Antibody edits against a Spirosoma DUF2158 protein

The target is a DUF2158 domain-containing protein from Spirosoma, or one domain of it: METAQTQFQPGDHVTVLDGGPPMIVKSTKEGGRIVTCAPIQEEHGGEQDYDATKLTKLDSQQGDQK

The starting antibody Fv has heavy (HC) and light (LC) chains, each numbered sequentially: VH: EVQLQESGPSLVKPSQTLSLTCSVTGVSITLHLWNWIRKFPGNKFEYMGYIVNPENIHYNPSLKSRISFTRDTSKNQFYLKLNSVTTEDTATYYCAINWGSIWGAGTTVTVSS VL: DVVMTQSPVSLPVSLGDQASISCRSSQSLTDSFGHNYLHWFLQKPGQSPKLLIYKASNRYSGVPDRFSGSGSGTDFTFKISRVEAEDLGVYFCFQAENLPKTFGGGTKLEIK

Structure prediction before any mutation:
């Protein structure tokens, strides 16, 4: 089964398919193929780059923008 | 803080469907990735799969057409169904959050006539 | 499936000894950005597993610094610098680079 490449945008809540901690997308590079993410809880580390194929979106609990 | 608790029958007859519930407190199930894992007699673990939401589910191919995961966000619970069980499905079943940072206590299920 | 091979199967120690456990995978667990999708768990008798080390070398919150992990690619090592009685149990490595995710066969750490 072939799937379309998942698109990520800054502010998306994501995790790695290995089930790591929730992260927020900070930026993307190379047409969305490289995704820069940071764990929501800072004690789990800082920004790191991921292949988009290793990520999945979580449901968002973001409230209205202010 | 975060707690997971498995519940369901401890004894199931061959050919029946095993249904288990994982009850979650301390976080919303919509914010995380949720796993089912089982441990056979003899200390062998098998990863059964994960659910994030109804459109994002993974099943271990070894359990293929027999297994399904669902969730109920209003009850903060997620569920496992395993159809057509045999004695080889006798195991302790665990639910776990994310990369297994917290696991439930496990529930032992025996498949026996 | 990715096969995870742990050694030794049983590791008898005296309290205060260093312990070392090896985990080898049939495929690389390291991605092109250097992420190692390999975790270490301890299961004590009658308890559920507890995460000790994630992504090969990171101690999970609350895990004492006598526990450490290292490695990349297909070869990973878990160490306890000074074994305490509370460390006894079965240690498992777990790979999450490839689906289905798979566990090693376990290493029982026990008093000799």
């Amino acid at each position: 089964m072939e799937t379309a490449q998942t698109q990520f945008q800054p502010g998306d809540h994501v995790t790695v398919l290995d089930g790591g901690p929730p992260m927020i997308v900070k930026s993307t590079k190379e047409g969305g193929r490289i995704v820069t993410c940071a764990p929501i809880q800072e004690e789990h580390g800082g920004e790191q780059d991921y292949d988009a194929t290793k990520l999945t979106k979580l449901d968002s609990q973001q409230g209205d923008q202010k | 803080e975060v707690q997971l608790q498995e519940s369901g029958p401890s004894l199931v007859k061959p050919s029946q469907t095993l249904s288990l519930t994982c009850s979650v407190t301390g976080v919303s199930i919509t914010l995380h990735l949720w796993n089912w894992i089982r441990k056979f007699p003899g200390n062998k673990f098998e990863y059964m799969g994960y659910i994030v939401n109804p459109e994002n589910i993974h099943y271990n191919p070894s359990l293929k057409s027999r297994i399904s995961f669902t969730r109920d966000t209003s009850k903060n619970q997620f569920y496992l169904k395993l159809n057509s069980v045999t004695t080889e499905d006798t195991a302790t079943y665990y639910c776990a959050i994310n990369w297994g940072s917290i696991w439930g206590a496990g529930t032992t299920v025996t498949v026996s006539s | 499936d990715v096969v995870m091979t742990q050694s030794p199967v049983s590791l008898p120690v005296s309290l205060g000894d260093q312990a070392s456990i090896s985990c080898r995978s049939s495929q690389s667990l390291t991605d092109s950005f250097g992420h190692n999708y390999l975790h270490w768990f301890l299961q004590k008798p009658g308890q559920s597993p507890k995460l000790l080390i994630y992504k090969a070398s990171n101690r999970y919150s609350g895990v004492p610094d006598r526990f450490s992990g290292s490695g990349s690619g297909t070869d990973f090592t878990f160490k306890i610098s000074r074994v305490e009685a509370e460390d006894l149990g079965v240690y498992f490595c777990f790979q999450a680079e490839n689906l289905p995710k798979t566990f090693g066969g376990g290493t029982k750490l026990e008093i000799k």

All structures and outcomes here are computed predictions, and none rests on measurement.

The first variant combines HC L31R in CDR-H1 with LC H35R in CDR-L1, and is predicted to strengthen binding. Leucine rests against target Q61, whereas arginine lies along target H13 and L58 and hydrogen bonds to H13 and the D59 backbone. Its long stem and polar tip seem suited to this mixed surface. LC R35 keeps histidine's hydrogen bonds to target Q48 and the D49 backbone. Both edits enter the running best.

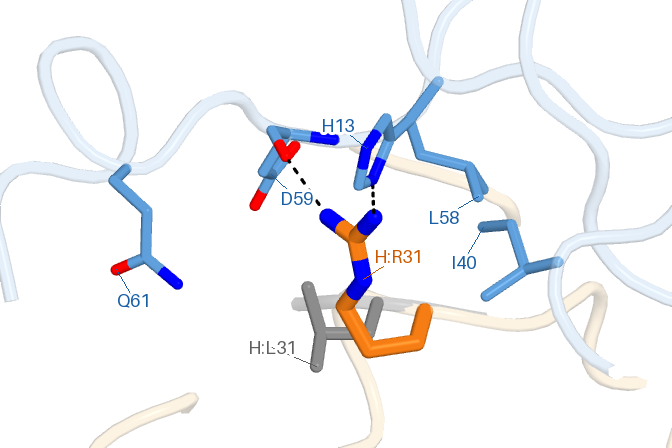
HC L31R near target H13, L58, D59 and Q61, with the old side chain gray, the new one orange and target residues blue. Dashes in these pictures mark polar contacts in a single prediction; the discussion ignores those that don't recur across predictions.

Pairing HC Y50S in CDR-H2 with LC Y37D in CDR-L1 leaves predicted binding about unchanged. Serine gives up tyrosine's contact with target L17, and aspartate puts a negative charge beside target D18. A new salt bridge from LC K55 to D18 may offset these costs. The running best stands.

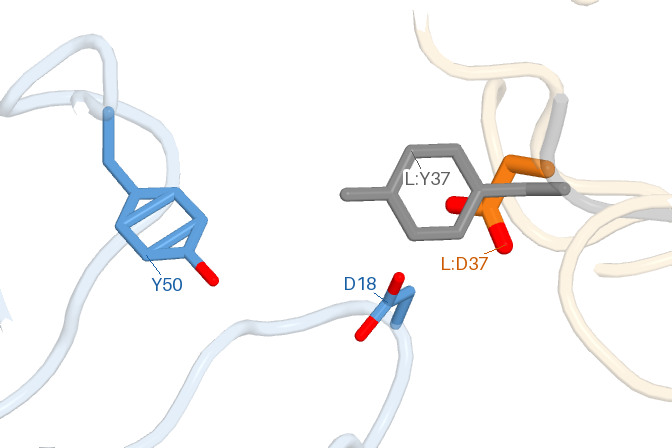
LC Y37D with target D18 and Y50.

The calculation favors HC N56E in CDR-H2 together with HC G100L in CDR-H3. Glutamate preserves asparagine's hydrogen bond to target T56, and its longer chain adds packing against target L17 and T56. Neither glycine nor leucine at HC 100 holds a lasting target contact, though an indirect effect on the loop is possible. Both edits are carried forward.

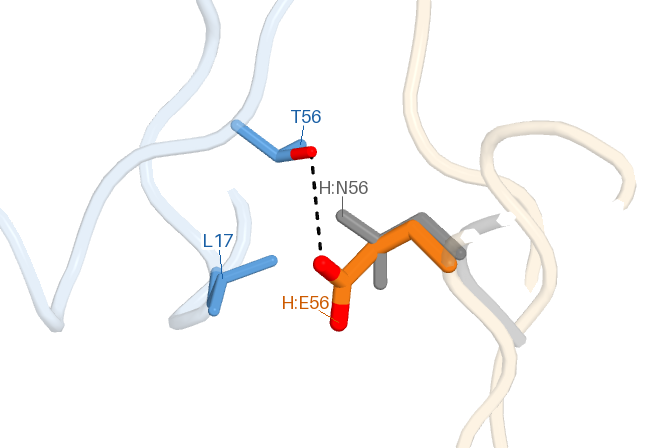
HC N56E with target L17 and T56.

HC V52I with HC N53T, both in CDR-H2, is predicted to weaken binding. Isoleucine meets target T15 and T56 just as valine does, but threonine loses asparagine's hydrogen bond to the target K57 backbone. HC E56 also loses its bond to T56, and HC Y50 leaves L17, suggesting that the loop sits less well. Neither edit is kept.

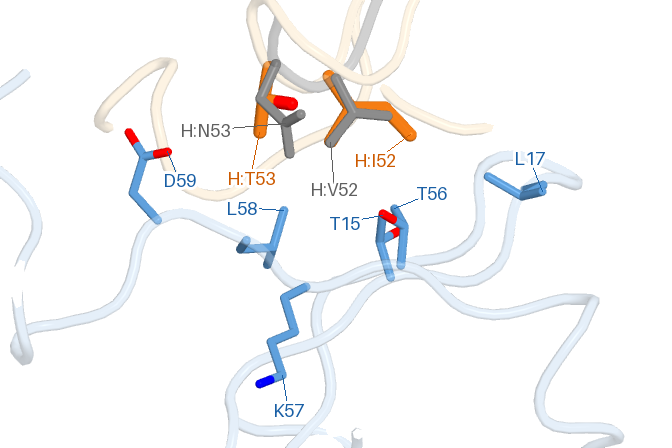
HC V52I and N53T with target T15, T56 and K57.

A variant carrying HC Y50L and, in CDR-L1, LC F33M is disfavored by the calculation. Leucine only grazes target L17. The phenylalanine ring spreads across target I34, D49, Y50 and D51, while methionine retains just D49. A flexible chain is probably a poor substitute for a broad, flat face here, and the running best is unchanged.

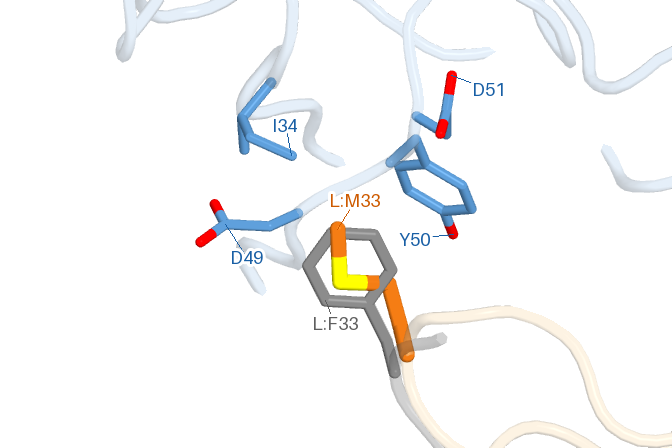
LC F33M with target I34, D49, Y50 and D51.

HC H32M in CDR-H1, made alongside LC Y37F, is predicted to weaken binding greatly. Methionine still touches target P22, and phenylalanine still touches target D18, so the local contacts explain little. The neighboring HC R31, however, loses its hold on target H13 and L58, which may reflect a shifted CDR-H1. The pair is dropped.

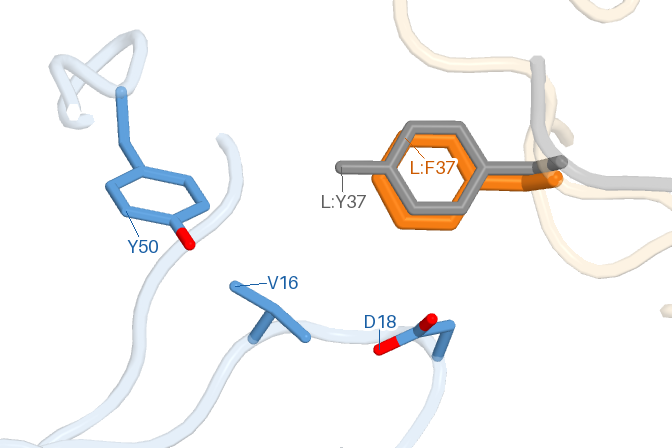
LC Y37F with target V16, D18 and Y50.

The calculation disfavors HC Y50T combined with HC N98D in CDR-H3. Threonine does not maintain tyrosine's contact with target L17, and aspartate only skims the target's G19–P22 loop, where asparagine rests on G20. HC R31 also comes away from target H13, L58 and D59. The cost cannot be assigned to either edit, and this variant is set aside.

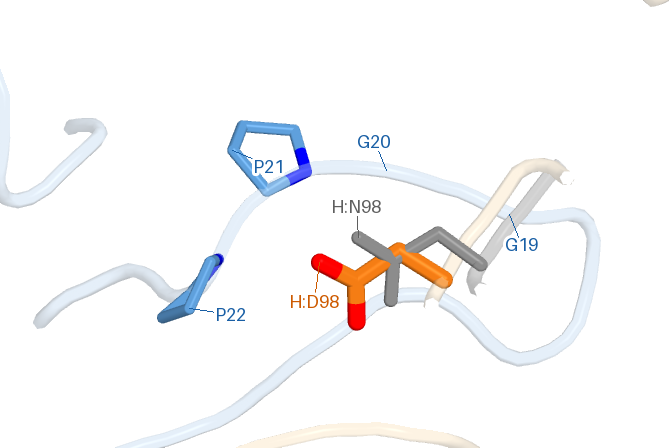
HC N98D with target G19, G20, P21 and P22.

With LC F33Y and LC R35Y, predicted binding weakens sharply. Tyrosine at 33 keeps target D49 and Y50 but loses I34 and D51, perhaps because its hydroxyl displaces the ring. Tyrosine at 35 touches target Q48 without arginine's hydrogen bonds to Q48 and the D49 backbone, so ring bulk appears not to replace those bonds. Both edits are discarded.

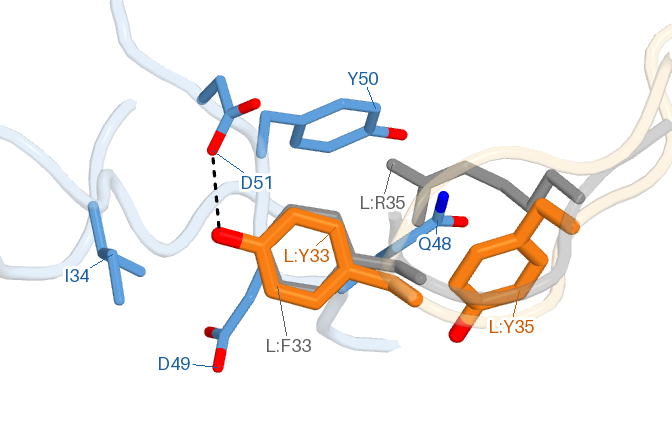
LC F33Y and R35Y with target I34, Q48, D49, Y50 and D51.

HC V52I returns with HC N98A, and the pair is strongly disfavored by the calculation. Isoleucine keeps target T56 but loses T15, and the small alanine makes only glancing contact around target G20. As in the earlier V52I variant, HC E56 loses its hydrogen bond to T56, hinting that the extra carbon crowds this spot. The running best remains.

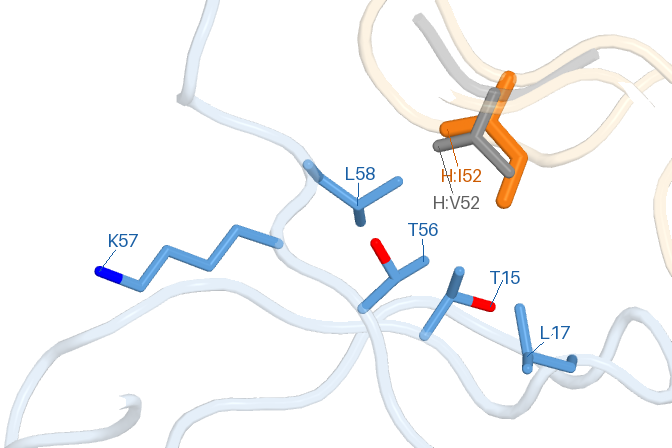
HC V52I with target T15, L17 and T56.

Combining HC R31F with LC E97W in CDR-L3 is predicted to weaken binding by a wide margin. Phenylalanine cannot reproduce arginine's hydrogen bonds to target H13 and D59, and merely brushes the surface. Tryptophan keeps the backbone hydrogen bond to target K54 but forfeits glutamate's salt bridge. Both sites seem to prefer polar partners to large rings, and neither edit is retained.

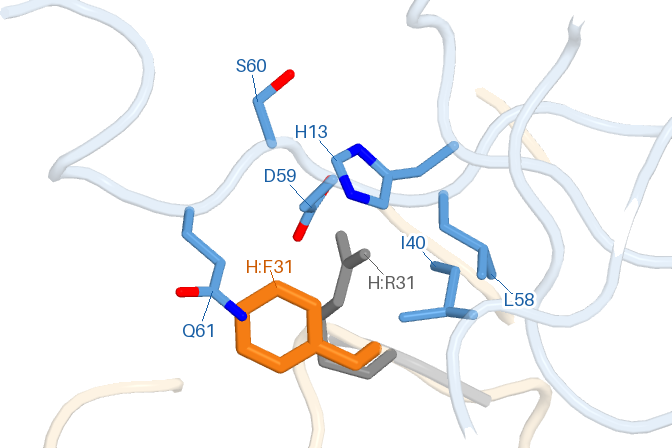
HC R31F with target H13, L58, D59 and Q61.

LC Y37F plus LC A96V in CDR-L3 is disfavored by the calculation. Both positions touch target D18 before and after, but LC K101 loses its contact with D18 and HC N98 leaves target G20. Added bulk and a missing hydroxyl may make a less suitable setting for the aspartate. The running best holds.

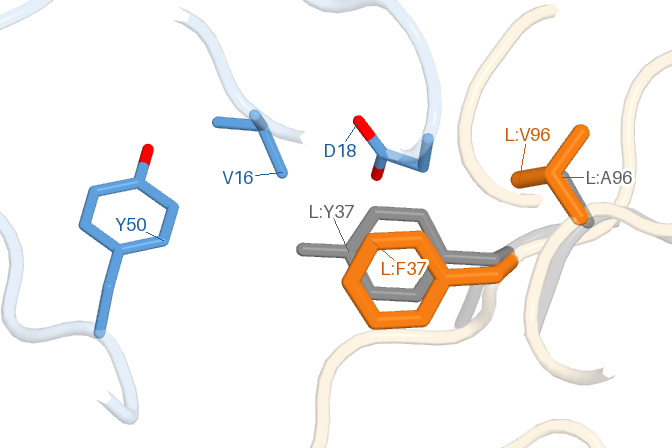
LC Y37F and A96V with target V16, D18 and Y50.

The variant with LC F33Y and, in CDR-L3, LC K101M is predicted to weaken binding severely. Its placement on the target is too uncertain for new contacts to be read. In the running best, lysine hydrogen bonds to the target L17 backbone and lies against D18. Methionine offers neither that donor nor a positive charge, a plausible cost alongside the altered ring at LC 33. The edits are not adopted.

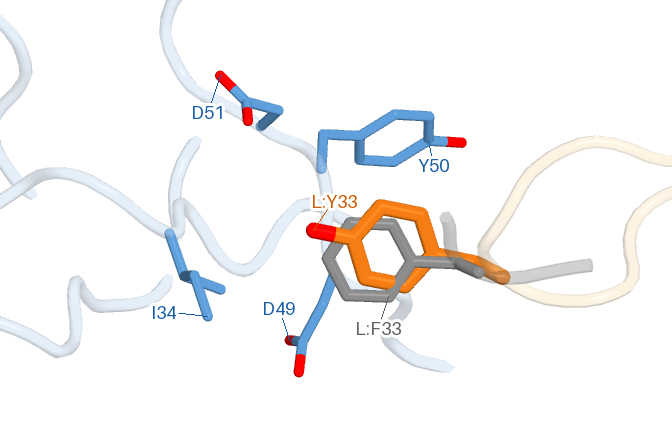
LC F33Y with target I34, D49, Y50 and D51.

The calculation strongly disfavors HC Y50I with HC E56W. Again no dependable bound arrangement emerges. Both original residues touch target L17, and glutamate also hydrogen bonds to target T56. A bulky indole may fit poorly in its place, though that is conjecture, and the running best is retained.

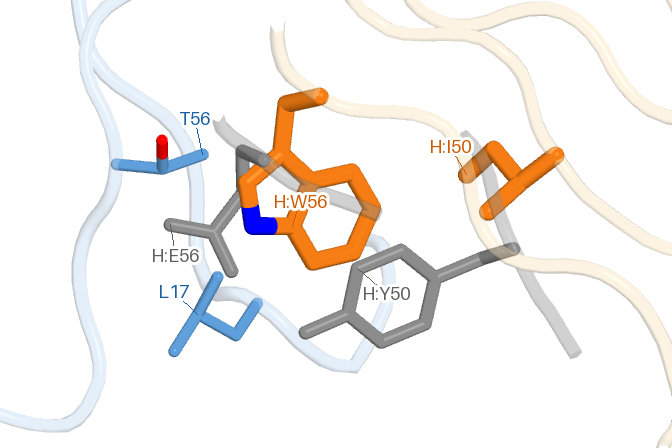
HC E56W and Y50I with target L17 and T56.

LC F33P together with LC E97N is predicted to weaken binding substantially. Proline touches target D49 and Y50 but misses I34 and D51, and it may also constrain CDR-L1. Asparagine hydrogen bonds to target K54 but, being neutral, cannot form glutamate's salt bridge. Neither edit goes forward.

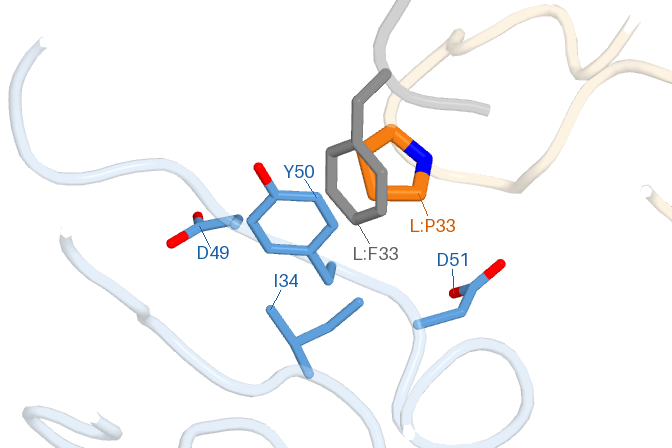
LC F33P with target I34, D49, Y50 and D51.

HC Y50W paired with HC N53E is heavily disfavored by the calculation. Tryptophan preserves the contact with target L17, but glutamate loses asparagine's hydrogen bond to the target K57 backbone, and HC R31 releases L58 and D59. New contacts from HC P54 and R71 to target D64 apparently do not compensate. The running best stays.

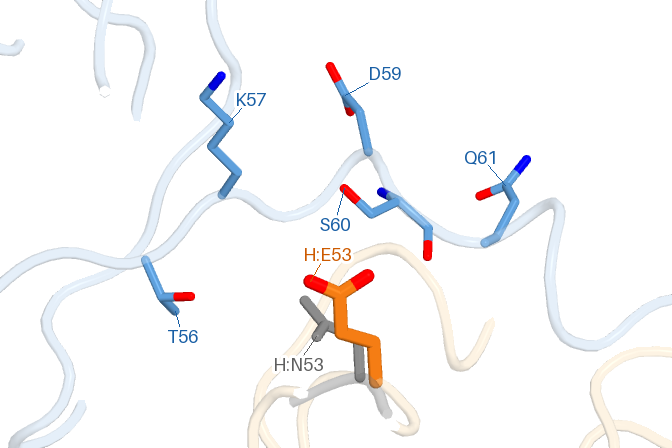
HC N53E with target T56, K57 and D59.

For HC R31N with LC F33R, the prediction is much weaker binding. The complex is not modelled reliably, so only the former contacts offer clues. Asparagine is probably too short to span target H13 to D59 as arginine does, and arginine at LC 33 removes the phenyl ring that covers target I34 and D49 to D51. Both are left behind.

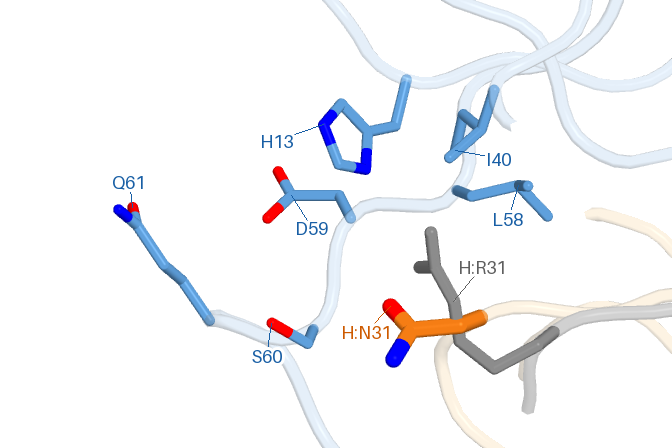
HC R31N with target H13, L58 and D59.

HC E55R in CDR-H2, combined with HC N98D, is favored by the calculation. Neither residue at HC 55 engages the target consistently, and aspartate rests on target G20 as asparagine does, so the contacts do not explain the gain. Since N98D was disfavored when paired with Y50T, its companion edit seems to matter. Both edits join the running best.

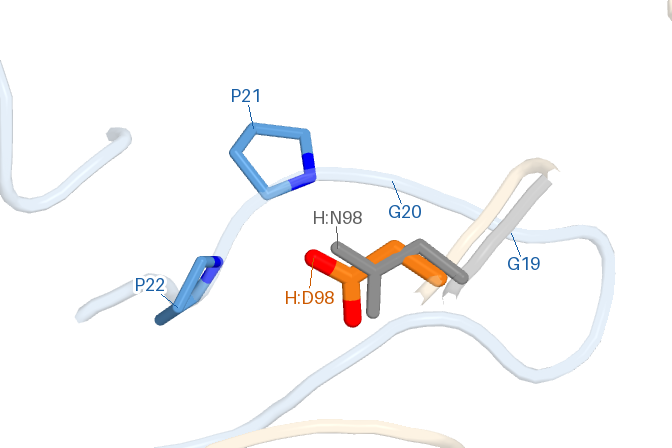
HC N98D with target G19, G20, P21 and P22.

This variant is the best overall. It carries HC L31R, E55R, N56E, N98D and G100L with LC H35R, has a confidently modelled interface, and is predicted to bind far more strongly than the start.

Its sequences are: VH: EVQLQESGPSLVKPSQTLSLTCSVTGVSITRHLWNWIRKFPGNKFEYMGYIVNPREIHYNPSLKSRISFTRDTSKNQFYLKLNSVTTEDTATYYCAIDWLSIWGAGTTVTVSS VL: DVVMTQSPVSLPVSLGDQASISCRSSQSLTDSFGRNYLHWFLQKPGQSPKLLIYKASNRYSGVPDRFSGSGSGTDFTFKISRVEAEDLGVYFCFQAENLPKTFGGGTKLEIK

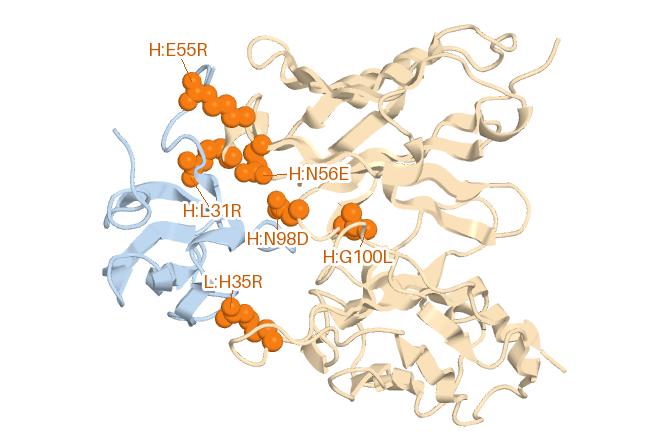
The whole final complex, with the target pale blue, the binder pale orange and side chains that differ from the start as orange spheres.

The predictions favor long polar side chains with specific partners: arginine at HC 31 for target H13 and the D59 backbone, glutamate at HC 56 for target L17 and T56, and arginine at LC 35 for target Q48 and the D49 backbone. They also favor keeping an acid at LC 97 opposite target K54, and lysine at LC 101 by the target L17 backbone. Phenylalanine at LC 33 supplies the flat face over target I34 and D49 to D51, and every variant replacing it is disfavored. HC H32 and the untested HC W99 cover the target's G19–P22 loop.

On these predictions, the changes to avoid are large rings in place of the hydrogen-bonding side chains, extra bulk at HC 52 or LC 96, phenylalanine at LC 37, and threonine or glutamate at HC 53. HC Y50 is the safest choice against target L17, although serine is tolerated in one pairing. Because every variant carries paired edits, these single-position preferences remain inferences.